Shaping a minibinder against a putative restriction endonuclease domain-containing protein

The binder covers a surface made of a helix, the loop leading into it, and neighbouring strands and turns. Nonpolar side chains lie in the middle of this patch, with acidic ones around its rim. The target is a putative restriction endonuclease domain-containing protein, possibly represented here by a single domain.

Target sequence: MTTHNIAAAPSVTLEEYAALPKHPRHELVKGVLVELMVASEEHEHTGSLVNWRLSEHVFPNRLGRVYTSNRGYVTGPDSPVTSRMPDISFVSTERLARSDLAGMLYDGAPDLAVEILSDSNTPAEIAQKIEEYINAGSRAVWVIDIDARTLTVHAAGASPLVLTDADAVGGGDYLPGFACAVADMLPETG

Starting binder: MAESASERRKRKLKRWGKRYGKEDPDARELWEELKKTELTPETARRYWAKFIIVLVASRLRRRR

The predicted pose of the binder on its target:
């Protein structure tokens, strides 16, 4: 064959992605749709704990909004497009004022993205997400490992900090005044 | 009979750690350390986190 067109399916555009049915949920990774796995009971419960602890600080202090897993962020707007749906996210009031995309998509990254590990994740996949969030402007990414009972903080410009359920996590400059025991964002033991 | 979550993490760590070590110099150093380590559920969890950290650092540095 003289044609060397290695046409993988054309990259999915942002417009095509935004027009998809709401279910099943997908991320867009370098123009390729990736269906999100159904979360385990422990994963869902952990997300609720994180949402509660963040929201109980964020809302009374009027710092911004906390979102659950159905908020999308266009972290790579240039073709081939990347858009991610973190488990939990925080967007400051300042960044909310800049939101210009219709629907549930945000043109940019949240101030804080939270990824709760599942059995389907690999280290490379998580590292790619963290890089994407940071390069797109997130101030921090939290990675929660339920099995290890750790929360790792990947703050922009700083070395990662691994916290255990004996530690507390602070909000740095991206979540002013926040402090929470890591154990309060993990399922109870026993 | 059925593989436990701990056994799955250990198996994945050996598979992915070896691959990362071939593809990334910083991950290679960690893979060599892992090969000398007795792989228990606790050490597997610790090295899983270490591989994520190493790969993030490598990606953010944009090594030549």
């Amino acid at each position: 064959m003289t044609t060397h067109n290695i046409a993988a399916a054309p990259s999915v555009t942002l417009e095509e992605y935004a027009a998809l049915p709401k279910h099943p949920r997908h991320e867009l990774v370098k123009g390729v749709l990736v269906e999100l796995m159904v979360a385990s009971e422990e994963h869902e419960h952990t997300g609720s704990l994180v949402n509660w602890r963040l929201s109980e600080h964020v809302f009374p202090n009027r710092l911004g909004r906390v979102y659950t897993s159905n908020r999308g962020y266009v972290t790579g707007p240039d073709s081939p497009v990347t858009s991610r749906m973190p488990d939990i996210s925080f967007v400051s009031t300042e960044r909310l004022a800049r939101s210009d995309l219709a629907g549930m998509l945000y043109d940019g990254a949240p101030d804080l993205a939270v990824e709760i590990l599942s059995d389907s994740n690999t280290p490379a996949e998580i590292a790619q997400k963290i890089e994407e969030y940071i390069n797109a402007g997130s101030r921090a990414v939290w990675v929660i490992d339920i099995d290890a009972r750790t929360l790792t903080v990947h703050a922009a410009g700083a070395s990662p900090l691994v916290l255990t359920d004996a530690d507390a996590v602070g909000g740095g400059d991206y979540l002013p005044g926040f402090a929470c025991a890591v154990a309060d964002m993990l399922p109870e033991t026993g | 009979m059925a593989e436990s979550a701990s056994e799955r993490r250990k198996r994945k760590l050996k598979r992915w750690g070896k691959r990362y070590g071939k593809e990334d110099p910083d991950a290679r150093e960690l893979w060599e350390e892992l090969k000398k380590t007795e792989l228990t559920p606790e050490t597997a969890r610790r090295y899983w986190a270490k591989f994520i950290i190493v790969l993030v650092a490598s990606r953010l540095r944009r090594r030549r």

The binder has 64 residues and meets the target with its first and third helices. Residues numbered up to 64 are the binder's unless stated otherwise, and all higher numbers are the target's. Every structure and every effect on binding here is computed rather than measured. Each candidate is made from, and compared with, the best design so far, called the incumbent.

1. Glu42Arg and Leu60Arg add two positive side chains to the binder's third helix. Glu42 has no lasting partner, while Leu60 rests against target Glu131 and Ile134. Predicted affinity is far lower, and the starting design stays. Arg60 pairs with Glu131 and hydrogen-bonds to the Ala158 backbone, while the salt bridges from Arg45 to Asp147 and from Arg59 to Glu131 disappear. These exchanges do not clearly explain so large a drop.

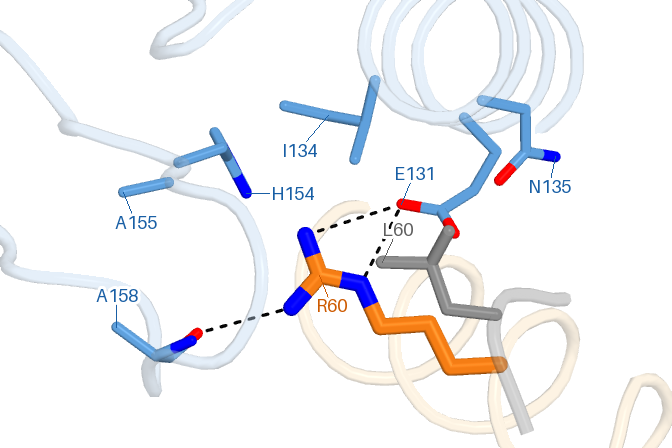
Leu60Arg is shown with the old side chain in gray, the new one in orange, and target residues including Glu131, Ile134 and Ala158 in blue. Each close-up shows one of several predicted models, with close polar atoms joined by dashes; the description keeps to bonds found in a majority of the models.

2. Arg8Lys alters a residue that forms a salt bridge with target Asp119. Arg59Ile replaces one that lies along Ala127, Gln128 and Glu131, pairing with the last. This candidate is expected to be a much weaker binder and is discarded. It cannot be placed reliably on the target, so the cause remains open.

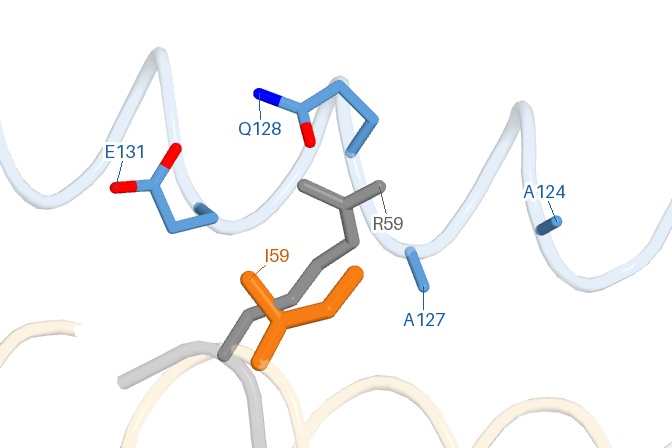
Arg59Ile is shown beside target Ala127, Gln128 and Glu131.

3. Tyr20Leu, Trp48Thr and Arg59Met come together. Tyr20 touches target Pro123 and Ala124 and hydrogen-bonds to the latter's backbone, Trp48 covers Thr122 and Pro123, and Arg59 pairs with Glu131. Predicted affinity is essentially unchanged, so the incumbent remains. Leu20 and Thr48 only graze the target, but Met59 keeps the arginine's packing, while Trp16 gains Pro123 and Leu55 gains Ala127. That added packing may offset the losses.

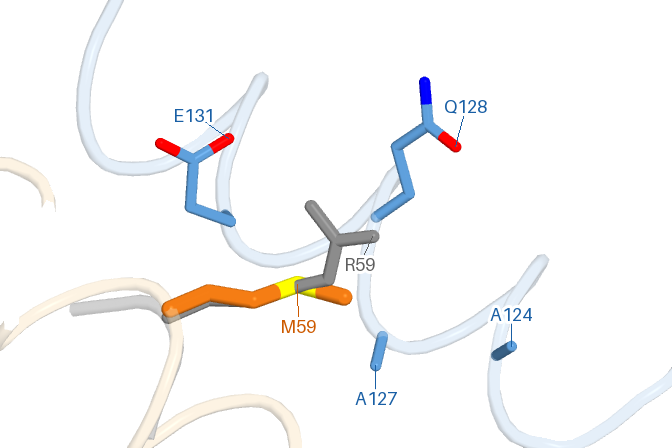
Arg59Met appears with target Ala124, Ala127, Gln128 and Glu131.

4. Arg45Gly removes a side chain that touches target Ala148 and pairs with Asp147, while Leu60Arg again replaces the leucine on Glu131 and Ile134. Predicted affinity is higher, and both mutations enter the incumbent. Gly45 sits lightly by Asp145 and Ala148, Arg60 takes over the Glu131 salt bridge from Arg59, and Trp16 and Val56 add packing. Glycine may let the helix settle more comfortably, though its effect is not isolated. The same two salt bridges vanish as in candidate 1, so their loss alone is unlikely to explain that result.

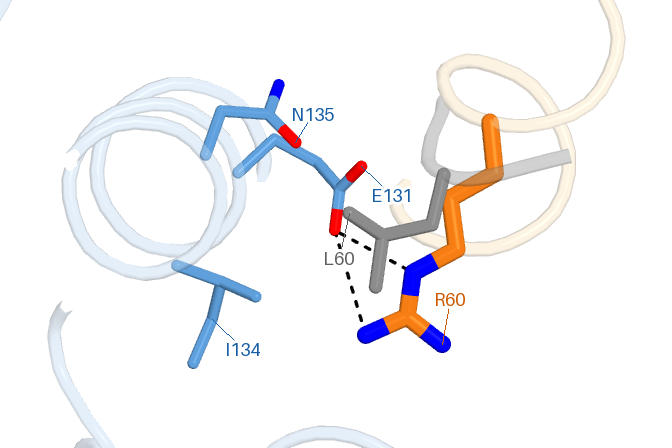
Leu60Arg is drawn near target Glu131, Ile134 and Asn135.

5. Lys12Arg changes a hydrogen-bond donor to the target's Asp119 backbone. Trp48Glu replaces a ring now surrounded by Leu117, Asn121, Thr122, Pro123 and Ile126. A far weaker binder is expected, and neither mutation is kept. Arg12 scarcely reaches Asp119, Glu48 lies close to Asp145, and Trp16 and Tyr20 each lose an interaction. Repulsion between the two acids plausibly contributes, as may the lost hydrogen bonds.

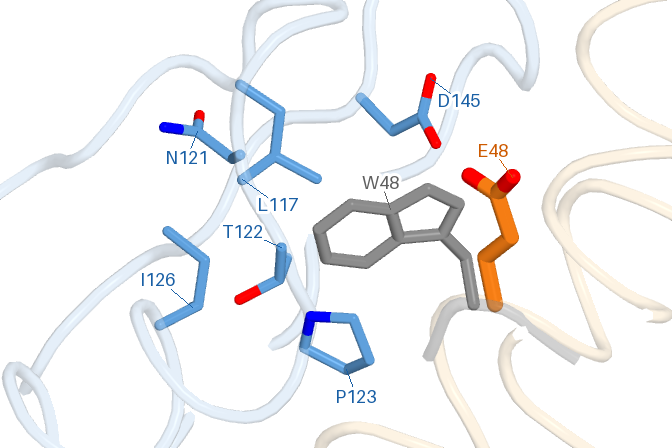
Trp48Glu is shown among target Leu117, Thr122, Pro123, Ile126 and Asp145.

6. Trp16Phe shrinks the ring lying on target Thr122 and Pro123, and Gly45Lys puts a long side chain where glycine skims Asp145 and Ala148. Predicted affinity falls sharply, leaving the incumbent in place. Phe16 keeps both partners and Lys45 touches Ala148, so the contacts offer little explanation. A smaller aromatic surface or added bulk at position 45 could be responsible.

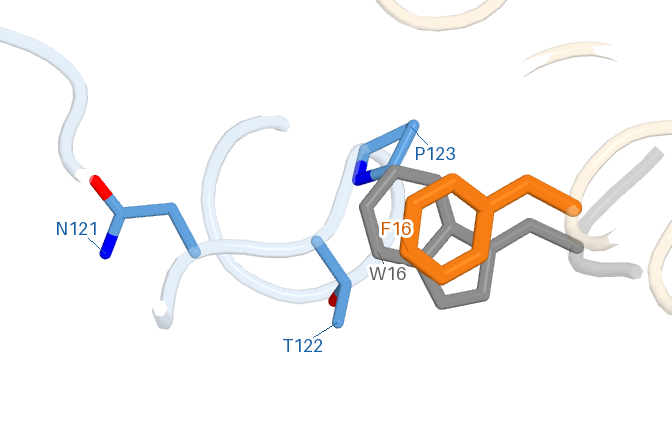
Trp16Phe appears beside target Asn121, Thr122 and Pro123.

7. Glu42Arg returns at a position with no stable contact, this time with Trp48Val, which trims the ring lying against target Leu117, Ile126 and Asn121 through Pro123. The candidate is expected to be a stronger binder and becomes the incumbent. Arg42 forms a salt bridge with Asp165 and leans on Arg149 despite their like charges. Val48 just brushes Leu117, Pro123 and Asp145. The new bridge may help, but it does not form in candidate 1, which suggests that the value of Arg42 depends on the surrounding sequence.

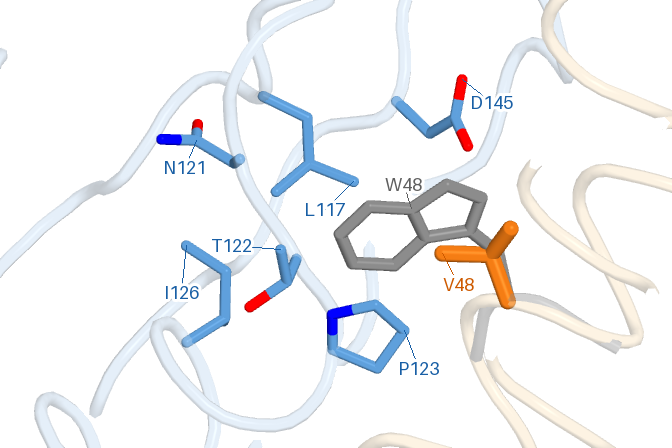
Trp48Val is drawn with target Leu117, Pro123, Ile126 and Asp145.

8. Lys12Pro replaces a lysine that now holds target Asp119 by both a salt bridge and a backbone hydrogen bond. Val48Ala shortens a side chain in light contact with Leu117, Pro123 and Asp145. Predicted affinity is much lower, and the pair is dropped. Neither new residue keeps a partner, and the binder shifts on the target. Proline removes the charge and may also distort the binder's first helix.

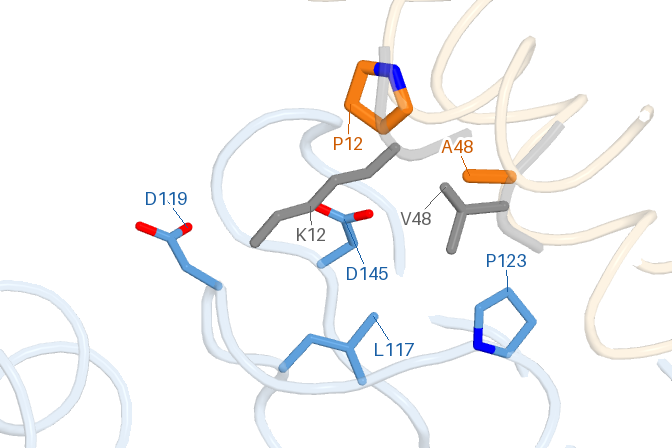
Lys12Pro and Val48Ala are shown with target Leu117, Asp119, Pro123 and Asp145.

9. Tyr20Phe takes the hydroxyl from the residue bonded to the target's Ala124 backbone, and Ile52Thr puts a polar group where isoleucine meets Pro123 and Ile126. The incumbent holds, as this is expected to be a far weaker binder. Phe20 loses steady contact, Thr52 touches Ile126 and Ala127, and Lys12, Trp16 and Leu55 each lose an interaction. The grip around Pro123 seems to loosen, through either mutation or both.

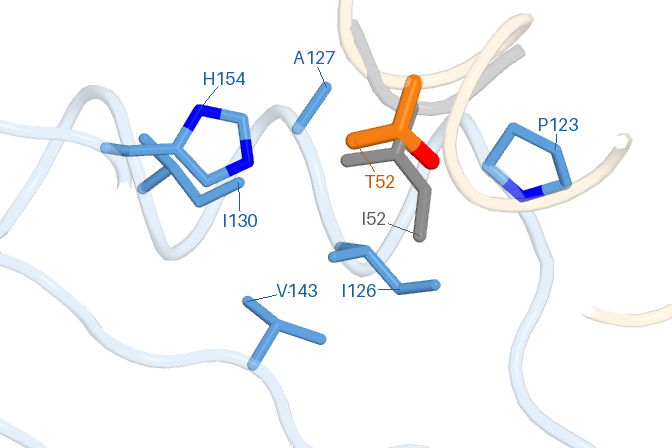
Ile52Thr appears among target Pro123, Ile126, Ala127 and Ile130.

10. Gly45Asp and Arg46Glu introduce adjacent acids. Gly45 lies lightly against target Asp145 and Ala148, and Arg46 has no regular partner. Predicted affinity drops steeply, and both are set aside. Asp45 touches Ala148 and Glu46 stays free. Ala49 and Ile53 gain packing, but Lys12, Trp16 and Tyr20 lose interactions. Negative charge probably suits this acidic rim poorly.

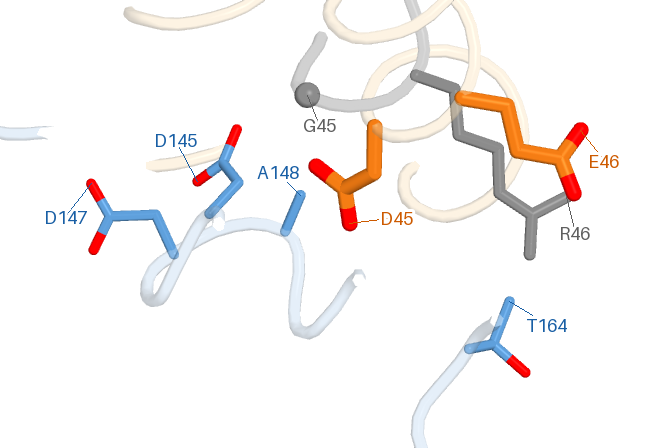
Gly45Asp and Arg46Glu are drawn near target Asp145, Asp147, Ala148 and Thr164.

11. Ile53Gln changes the residue on target Pro160. Arg59Asn shortens the one that spans Ala127, Gln128 and Glu131 near the like charge of target Lys30. A weaker binder is expected, so nothing carries forward. Gln53 still meets Pro160, but Asn59 hardly reaches its three neighbours. Since methionine preserves that packing in candidate 3, reach may matter more than charge here.

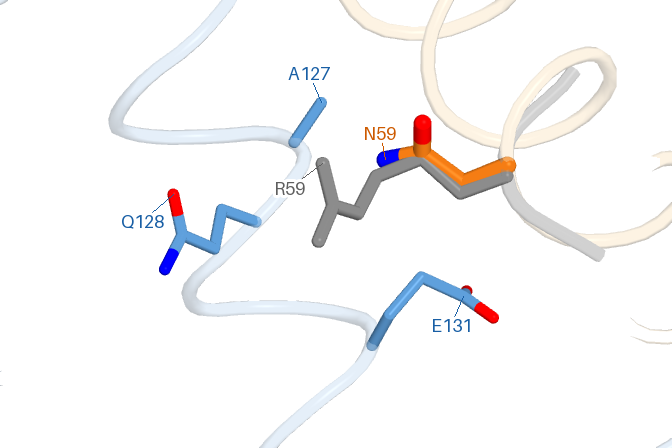
Arg59Asn is shown alongside target Ala127, Gln128 and Glu131.

12. Tyr20Arg, Leu55Trp and Val56Glu all face the target helix. Tyr20 and Leu55 share Pro123 and Ala124, while Val56 sits on Ala127, Ile130 and Glu131. Predicted affinity is far lower, and the incumbent is retained. No dependable binding arrangement emerges. Crowding at position 55, an acid beside Glu131 and loss of the tyrosine are all possible causes.

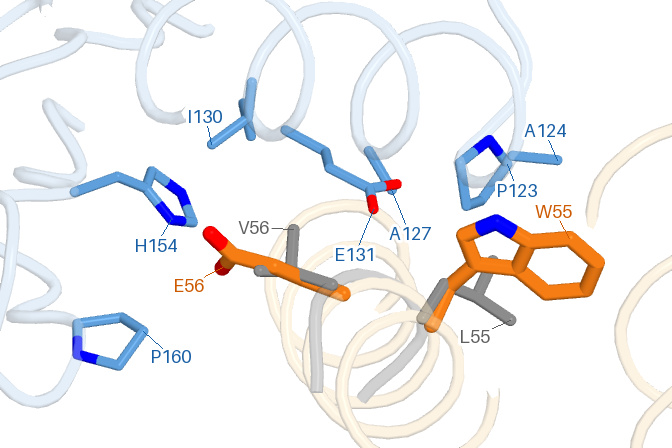
Val56Glu and Leu55Trp appear with target Pro123, Ala124, Ala127, Ile130 and Glu131.

13. Ala5Lys, Pro41Lys and Arg46Leu alter the edge of the interface, where Pro41 grazes target Ala148 and the other two lack stable contacts. Predicted affinity is higher, and all three join the incumbent. Lys5 forms salt bridges with the target's Glu42 and Asp147, Lys41 rests on Asp147, and Leu46 brushes Thr150 and Val162. Binder Arg42 also no longer has its charge close to Arg149. A better charge match with the rim is a likely reason, although no single mutation can take the credit.

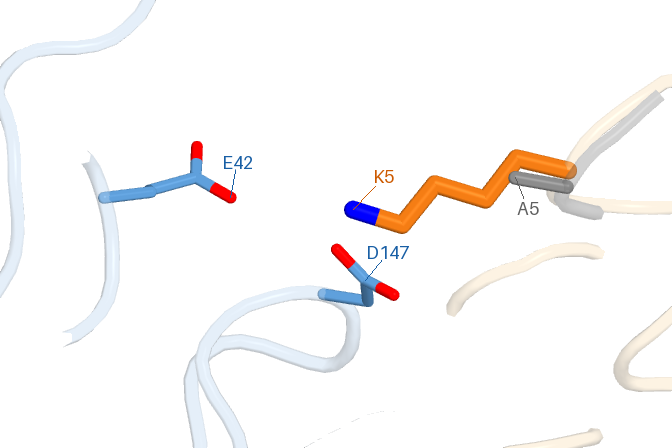
Ala5Lys is drawn with target Glu42 and Asp147.

14. Tyr20Arg is combined with Lys41Arg and Arg42Asn. Tyr20 holds target Pro123 and Ala124, Lys41 touches Asp147, and Arg42 bonds to Asp165 and the Ala148 backbone. The result is expected to be a much weaker binder and is not adopted. Its placement is too uncertain to reveal new contacts. Both candidates carrying Arg20 behave this way, which casts suspicion on that mutation without isolating it.

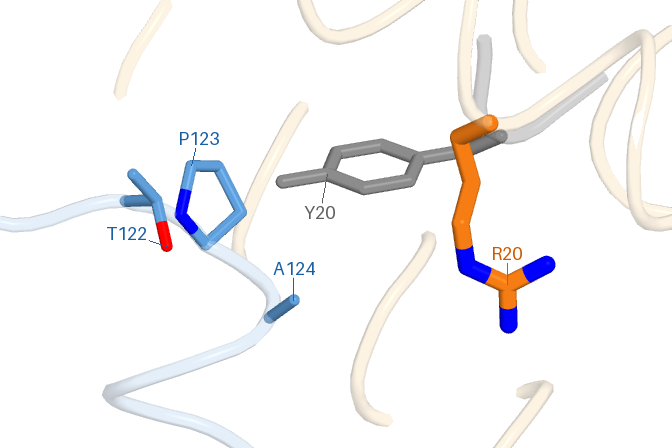
Tyr20Arg, laid onto the incumbent's pose, is shown by target Thr122, Pro123 and Ala124.

15. Trp16Asp, Leu55Val and Arg59Ile shorten three side chains. Trp16 covers target Thr122 and Pro123, Leu55 meets Pro123 and Ala124, and Arg59 runs along Ala127, Gln128 and Glu131. Predicted affinity is lower, and the incumbent stands. Asp16 keeps only Thr122, Val55 touches Ala127 instead of the leucine's partners, and Ile59 misses Gln128. Reduced coverage of Pro123 plausibly contributes.

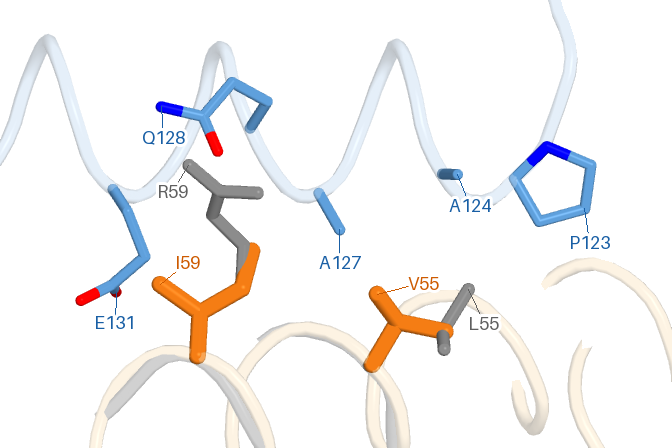
Arg59Ile and Leu55Val appear with target Pro123, Ala124, Ala127, Gln128 and Glu131.

The best design overall is candidate 13, which is expected to be a far stronger binder than the starting design. It carries Ala5Lys, Pro41Lys, Glu42Arg, Arg45Gly, Arg46Leu, Trp48Val and Leu60Arg, and its interface is predicted with confidence.

Final binder: MAESKSERRKRKLKRWGKRYGKEDPDARELWEELKKTELTKRTAGLYVAKFIIVLVASRRRRRR

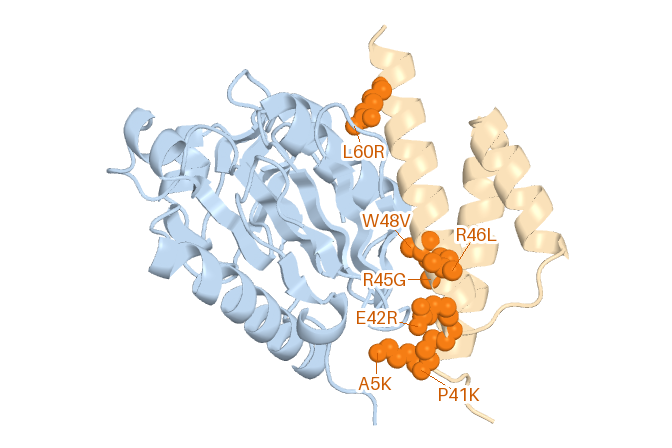
The final complex is shown with the target in pale blue, the binder in pale orange, and side chains that differ from the start as orange spheres.

Against this target, the predictions favor a largely nonpolar centre wrapped around Pro123 and its helix. Binder Trp16, Tyr20 and Phe51 supply rings, with the tyrosine adding a hydrogen bond to the target backbone. Ile52, Leu55 and Val56 supply aliphatic packing, and Ile53 covers Pro160. Position 59 appears to suit a long side chain, position 48 accepts a small uncharged one, and position 45 does well with glycine.

Around that centre, the predictions favor positive side chains facing the target's acids: Arg8 and Lys12 at Asp119, Arg9 at Asp145, Lys5 and Lys41 at Asp147, Arg42 at Asp165, and Arg60 at Glu131. They disfavor candidates with acids at positions 16, 45, 46, 48 or 56, proline at 12, arginine at 20, or polar replacements in the aliphatic centre. Because every candidate changes several residues, each of these preferences is an inference from combinations.